# Designing an antibody Fv against a Micromonosporaceae BON domain-containing protein

The target, a BON domain-containing protein from Micromonosporaceae: MIIDQHVESELHQLLIEDERIAEQGIRVVRTEDGVSLVGEVESADRRDLICQVIAEAFPELPVHCNIGLTRVHEPQDVEEL

The starting Fv, numbered sequentially along each chain: VH: QVQLVQSGAEVKKPGESVKVSCKASGYTFTDYAIHWVRQAPGQGLEWMGWINPRNDRIQYNEKFKGRVTITADKSTSTAYMELSSLRSEDTAVYYCARLGMYDAYWGQGTTVTVSS VL: DIQMTQSPSSLSASVGDRVTITCKASQNVLSLLAWYQQKPGKAPKLLISSASRLGSGVPSRFSGSGSGTDFTLTISSLQPEDFATYFCQQHRRSPRTFGQGTKVEIK

Predicted complex (target, then binder):
């Protein structure tokens, strides 16, 4: 699937404005087959929520969750999806 | 030529279940979600849920929670929607649809009539 | 649930008329809004995605505008094949919801 600039802009807007998320530090990066979300959040549950909210709006979009965890004592370095 | 072909019309009694099939062709089945939408006679459209055949991720409209089951069979490129504990108000045309980011394709609809 | 309210519920128009249909969301849906056309006995057909993107094969007389909560579908010059019911649909949040529809009839 080819992701254009319009879809990237909508995804970024969703990340910023969705009241469940409201994350300003997550970037949307295009990949060959979809998008990668890059940044840091406070918990694995929050990372999973972000990816779920995007899937809700764009269910067929491949999303690679490269979101790390802050306050490191068990860093998350495994890409999911 | 993307095509979604649904199973035929069904007549059911209250309390029974119905399972509607949706066979996809003309595209890679696992690349797109399949949505289910119904339309009661003379009424608007009501979204029931979707399935992503790539990973079997599913989302349901909570209105139907516990009564609707959506599945997909990758080997036959076919999606299914089963609605249980049927009531007269479930009488509707049931559509499957591929609602992508740029295009939409709809099945022909399956009329389900629930009458005593 | 995000409620989608269309105005008007129906209208009568002549071939060549400019037709405007509005859709109001009860919550911000960003630009995650589509417009569909449905003729009797047929499945809906996509006209506009992402509030303003013209669907594949859709005539340029159709256009969409708006963001947030207020959206408009415009038919610049109504044609005989445009007599149908039109629905807006949001996909920002589950459940995806449709407007109640706007029926466009021959005057």
């Amino acid at each position: 699937m080819i992701i254009d600039q319009h879809v990237e802009s909508e995804l970024h807007q969703l990340l910023i404005e969705d009241e469940r998320i409201a994350e300003q530090g997550i970037r949307v990066v295009r990949t060959e087959d979809g998008v990668s979300l890059v940044g840091e959040v406070e918990s694995a549950d929050r990372r999973d929520l972000i990816c779920q909210v995007i899937a809700e709006a764009f269910p067929e979009l491949p999303v690679h969750c490269n979101i790390g965890l802050t306050r490191v004592h068990e860093p998350q370095d495994v890409e999911e999806l | 030529q993307v095509q979604l072909v649904q199973s035929g019309a069904e007549v059911k009694k209250p309390g029974e279940s119905v399972k509607v099939s949706c066979k996809a062709s003309g595209y890679t089945f696992t690349d797109y979600a399949i949505h289910w939408v119904r339309q009661a006679p003379g009424q608007g459209l009501e979204w029931m849920g979707w399935i992503n055949p790539r990973n079997d991720r599913i989302q349901y409209n909570e209105k139907f929670k516990g009564r609707v089951t959506i599945t997909a069979d990758k080997s036959t490129s076919t999606a299914y929607m089963e609605l249980s504990s049927l009531r007269s108000e479930d009488t509707a045309v049931y559509y499957c649809a591929r609602l992508g980011m740029y295009d939409a394709y709809w099945g022909q609809g399956t009329t389900v009539t629930v009458s005593s | 649930d995000i409620q989608m309210t269309q105005s008007p519920s129906s209208l009568s128009a002549s071939v060549g008329d400019r037709v405007t249909i509005t859709c109001k969301a009860s919550q911000n849906v960003l630009s995650l809004l589509a417009w569909y056309q449905q003729k009797p006995g047929k499945a809906p057909k996509l006209l506009i995605s992402s509030a303003s993107r013209l669907g594949s094969g859709v005539p340029s007389r159709f256009s969409g505008s708006g963001s947030g909560t207020d959206f408009t579908l415009t038919i610049s010059s109504l044609q005989p094949e445009d007599f149908a019911t039109y629905f807006c649909q949001q996909h920002r949040r589950s459940p995806r919801t449709f407007g109640q529809g706007t029926k466009v009839e021959i005057k």

All structures and binding effects here are computed, not measured, and may be mistaken.

## Around target Ala57 and Phe58

The first variant is VH M101Y. VH Met101 rests against the target's Met1, Val7 and Phe58, and its backbone hydrogen-bonds to Glu60. The variant is predicted to bind more tightly and becomes the incumbent. Tyrosine gives up the backbone bond but keeps the hydrophobic partners and reaches target Glu10, so its ring probably fills this site better.

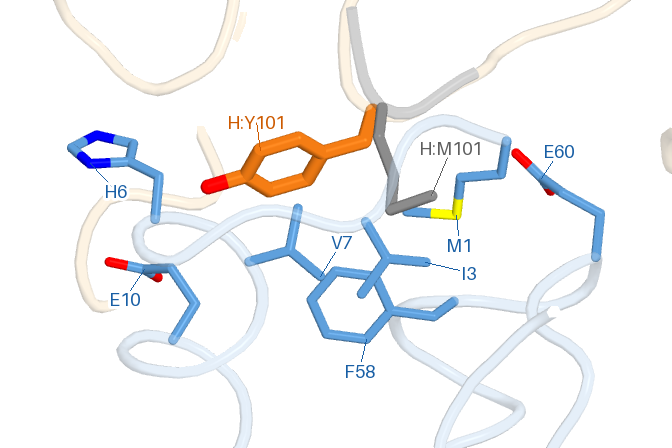
VH M101Y near target Met1, Val7, Glu10 and Phe58, with the old side chain gray, the new one orange and the target blue. Throughout, dashed lines are the polar contacts of just the one model drawn; only those that persist from model to model count as bonds in the text.

VL H91L replaces a histidine that hydrogen-bonds to the backbone of target Ala57. The swap is predicted to be harmful. Leucine only grazes Glu56 and Ala57, and its side chain cannot make the bond, a plausible reason for the loss.

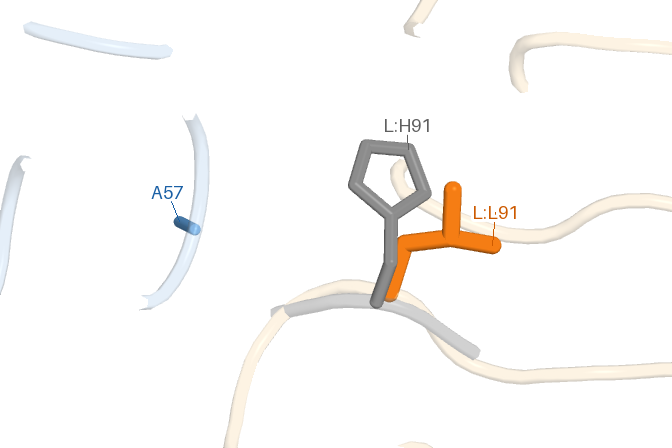
VL H91L beside target Ala57.

VL L32M alters a leucine lying against target Glu10 and Phe58. The result is a large predicted loss, with no reliable bound structure. Leucine's branched shape may matter, but there are no new contacts to confirm it.

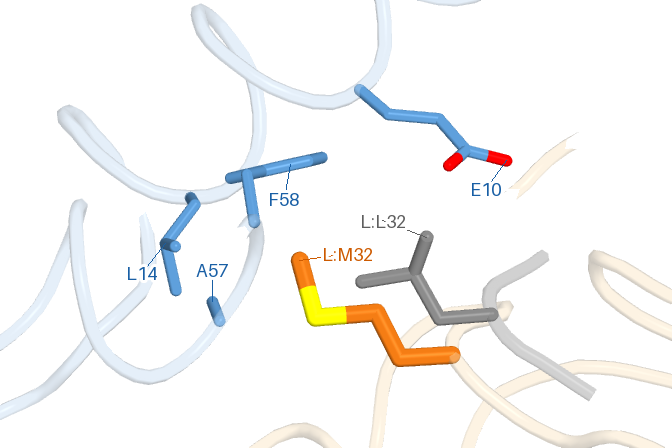
VL L32M near target Glu10, Leu14, Ala57 and Phe58.

## The flanks at target Asp18 and Glu60

Next comes VH A33V/R57N with VL L30I/R92Y. VH Ala33 touches target Pro59, while VH Arg57 brushes Ala55. VL Leu30 sits on target Gln13 and Leu14, and VL Arg92 forms salt bridges with Asp18 and Glu19. The set is predicted to be advantageous, and all four swaps join the incumbent.

VH Val33 adds packing and a backbone hydrogen bond to target Glu60, while VH Asn57 makes no lasting contact. VL Ile30 extends to target Glu17, and VL Tyr92 covers Leu14 and hydrogen-bonds to Asp18. Broader packing may outweigh the lost salt bridges, though no single swap can be credited. The VL His91 bond to Ala57 also disappears, so it seems dispensable here.

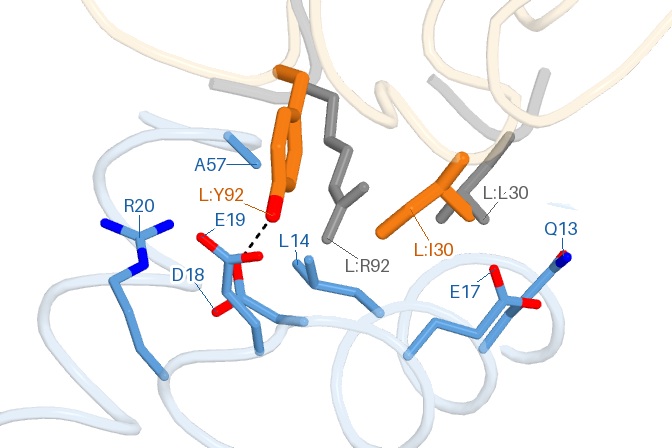
VL R92Y and L30I near target Gln13, Leu14, Glu17 and Asp18.

VH Y32W/L99Y/Y102I is paired with VL Y92F. VH Tyr32 leans on target Glu60, which VH Leu99 just reaches. VH Tyr102 contacts target Ile2, Asp4 and Val7, hydrogen-bonding to the first two, and VL Tyr92 bonds to Asp18. This variant is predicted to bind far more weakly and has no dependable pose. Removing two hydroxyls that face aspartates could contribute, as could the added bulk near Glu60.

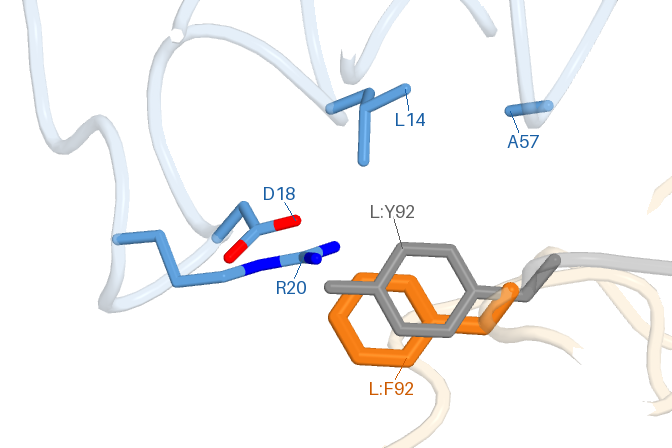
VL Y92F near target Leu14, Asp18 and Arg20.

Another variant combines VH V33H/L99Y/G100N with VL S31Q. VH Val33 contacts target Pro59 and Glu60, VH Leu99 and Gly100 skim Glu60, and VL Ser31 skims Glu10 and Gln13. Together the swaps are predicted to be very damaging. VH Asn100 now presses on Glu60 and the other three keep similar contacts, but VH Asn52 and Tyr102 lose their bonds to the target backbone. Four larger side chains may nudge the loops out of position.

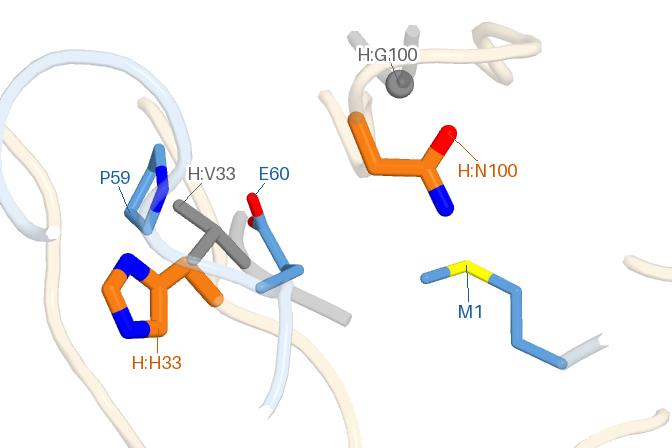
VH V33H and G100N near target Met1, Pro59 and Glu60.

## The helix face around target Glu10

In VH F29S/I34F/Y101V with VL H91L, VH Phe29 and Ile34 have no regular target partners, and VL His91 only brushes Ala57. VH Tyr101 spans target Met1, Val7, Glu10 and Phe58, and by now hydrogen-bonds to Glu10. The combination is a predicted loss. VH Val101 retains only Val7, while the other three positions stay largely out of contact. Valine is probably too short, although the swaps at VH 29 and 34 could also disturb the loop.

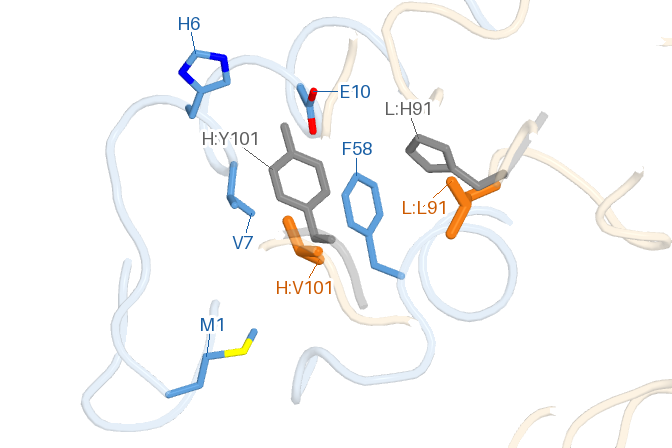
VH Y101V and VL H91L, with target Met1, Val7, Glu10 and Phe58.

VH Y101R changes that same tyrosine, with its packing and Glu10 bond, on its own. The swap is predicted to be tolerated, with no clear gain, so tyrosine stays. Arginine forms a salt bridge with target Glu10, bonds to the Ala57 backbone and still touches Phe58. These polar contacts apparently offset the lost packing on Met1 and Val7.

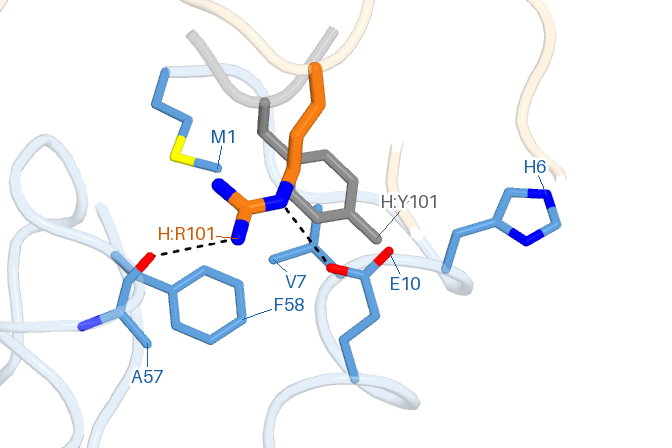
VH Y101R near target Val7, Glu10, Ala57 and Phe58.

VL S31G removes a side chain that only skims target Glu10 and Gln13. Predicted binding is essentially unchanged, and serine is kept. Glycine still grazes Glu10, suggesting that serine's side chain adds little.

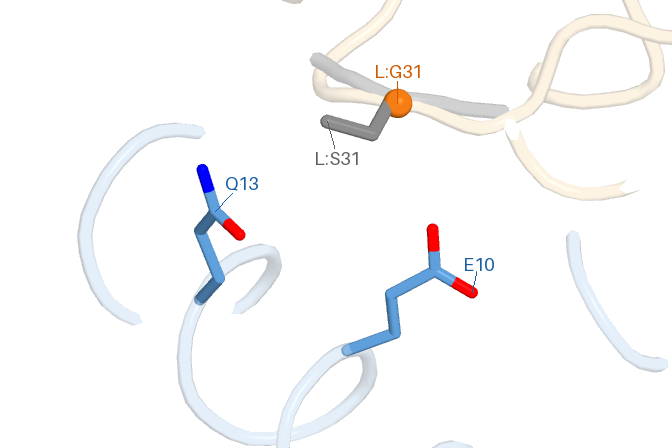
VL S31G beside target Glu10 and Gln13.

VL S31Y puts a ring in place of that lightly touching serine. It is predicted to be strongly harmful. Tyrosine lies against target Glu10 and Gln13 and bonds to the Glu10 backbone, but VL Leu32 shifts from Glu10 to Leu14, and VH Tyr102 loses its bond to Ile2. Bulk here may displace the rest of the interface, which would also fit the earlier variant carrying glutamine.

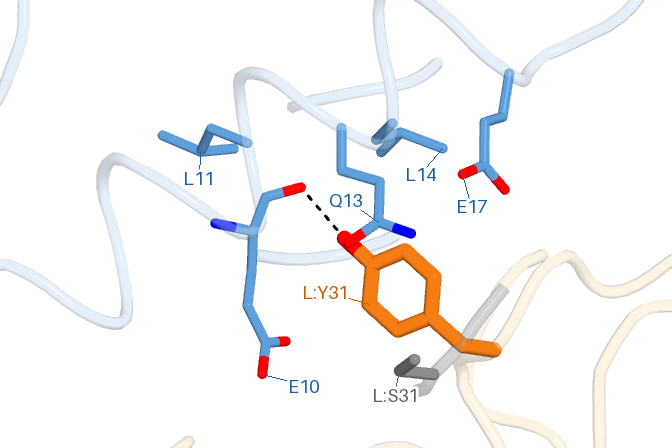
VL S31Y near target Glu10, Gln13 and Leu14.

## From target Glu60 across to Arg20

VH Y32R replaces the tyrosine resting on target Glu60. The swap is predicted to be harmless but no improvement, and is not kept. Arginine preserves the packing and adds a salt bridge to Glu60, while VH Tyr102 loses touch with Ile2. The charge pair may earn little if water competes for it.

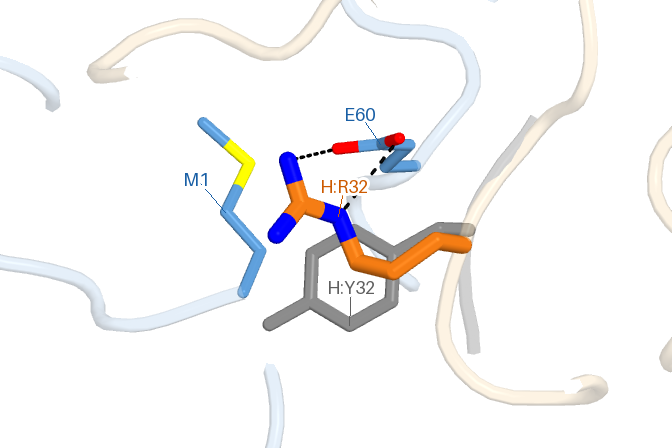
VH Y32R near target Met1 and Glu60.

VL S94V changes a serine whose backbone hydrogen-bonds to target Glu56. This one is predicted to be helpful and becomes the incumbent. Valine keeps the bond and adds packing against Glu56, probably because its methyl groups suit the nonpolar stem of the glutamate.

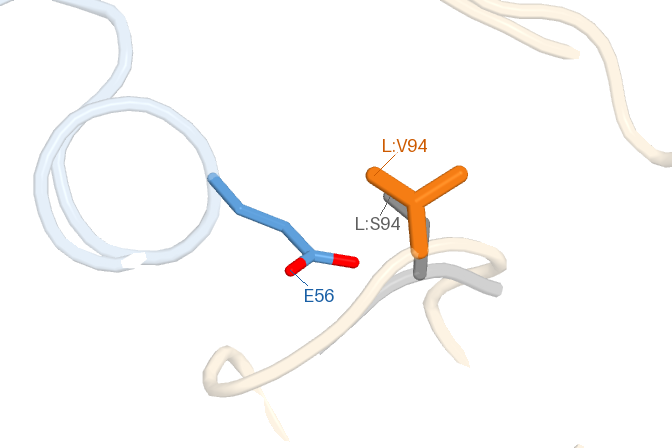
VL S94V beside target Glu56.

VH N52S arrives with VL I30E/L32I/S50P. VH Asn52 bonds to the backbone of target Pro59, and VL Ile30 covers Gln13, Leu14 and Glu17. VL Leu32 touches target Glu10, to which VL Ser50 hydrogen-bonds. The variant is predicted to bind much more weakly, and no trustworthy pose emerges. Placing glutamate near Glu17 and removing the hydroxyl facing Glu10 are both suspects, but their effects cannot be separated.

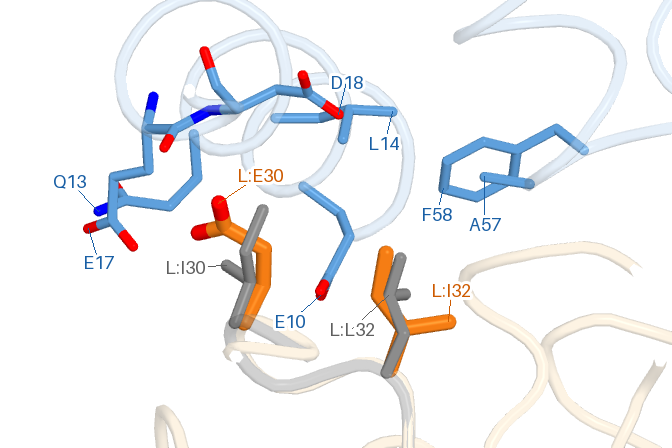
VL I30E and L32I overlaid on the incumbent's pose, near target Glu10, Gln13, Leu14 and Glu17.

VL R93D reverses the charge of an arginine that lies against target Glu56 and the like-charged Arg20. The swap is predicted to be damaging. Aspartate gains a salt bridge with Arg20 but sits near the negative Glu56, and VL Val94 loses its backbone bond there. Holding Glu56 seems to matter more than pairing with Arg20.

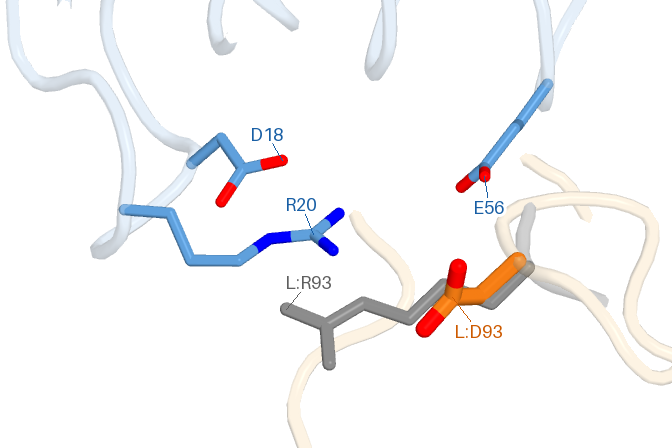
VL R93D near target Asp18, Arg20 and Glu56.

VH Y32F is combined with VL S50L/Y92Q/V94P. VH Tyr32 rests on target Glu60, and VL Ser50 bonds to Glu10. VL Tyr92 engages target Leu14 and Asp18, while VL Val94 holds Glu56. The outcome is a large predicted loss.

VH Phe32 and VL Gln92 keep their partners. VL Leu50 spreads over target His6, Val7 and Glu10, but both it and VH Tyr101 lose their bonds to Glu10. VL Pro94, lacking a backbone NH, no longer bonds to Glu56. These missing bonds offer a likely explanation, though no swap is isolated.

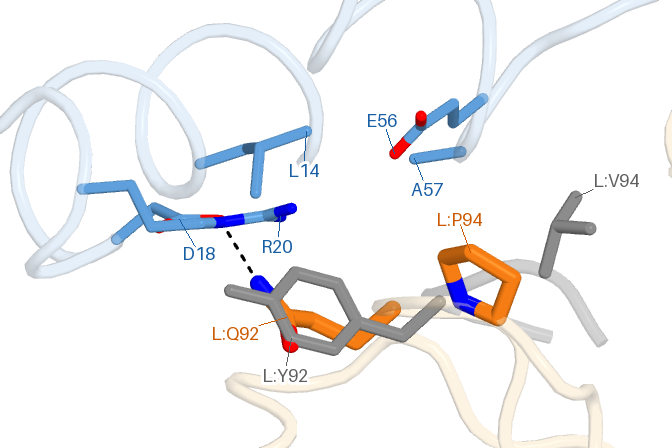
VL Y92Q and V94P near target Leu14, Asp18 and Glu56.

## What this target wants

The best design carries VH A33V/R57N/M101Y and VL L30I/R92Y/S94V. It is predicted to bind much more tightly than the start, with moderate confidence in the modelled interface.

Its sequence: VH: QVQLVQSGAEVKKPGESVKVSCKASGYTFTDYVIHWVRQAPGQGLEWMGWINPRNDNIQYNEKFKGRVTITADKSTSTAYMELSSLRSEDTAVYYCARLGYYDAYWGQGTTVTVSS VL: DIQMTQSPSSLSASVGDRVTITCKASQNVISLLAWYQQKPGKAPKLLISSASRLGSGVPSRFSGSGSGTDFTLTISSLQPEDFATYFCQQHYRVPRTFGQGTKVEIK

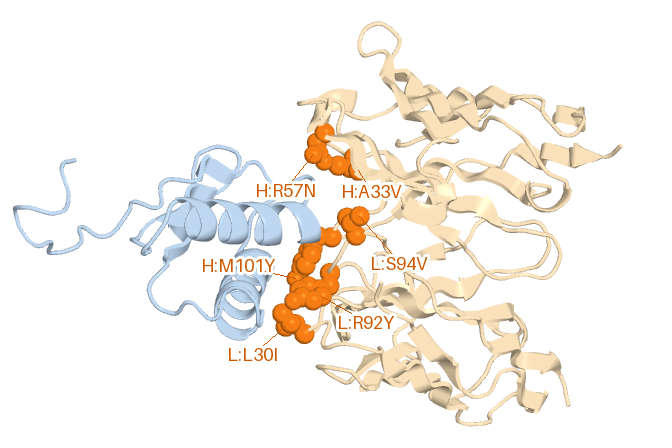
The final complex, with the target pale blue, the binder pale orange and side chains that differ from the start as orange spheres.

The predictions favor a long side chain with a polar tip at VH 101, tyrosine or arginine, reaching target Glu10 and Phe58. Around Glu10 they favor leucine at VL 32, a small residue at VL 31 and probably serine's hydroxyl at VL 50. At target Glu56 they favor valine at VL 94, with its backbone bond intact, and arginine over aspartate at VL 93.

Along the flanks, tyrosine or arginine at VH 32 suits target Glu60. Less firmly, the predictions support VH Val33 and Asn52 at Pro59, VH Tyr102 at Asp4, and VL Ile30 and Tyr92 over Leu14, with the latter bonding to Asp18.

They argue against bulk at VL 31, methionine at VL 32, leucine at VL 91 and negative charge beside target Glu56. Although this surface is acidic, an added salt bridge does not by itself bring a predicted gain; closer packing that preserves the bonds to Glu10 and Glu56 looks more promising.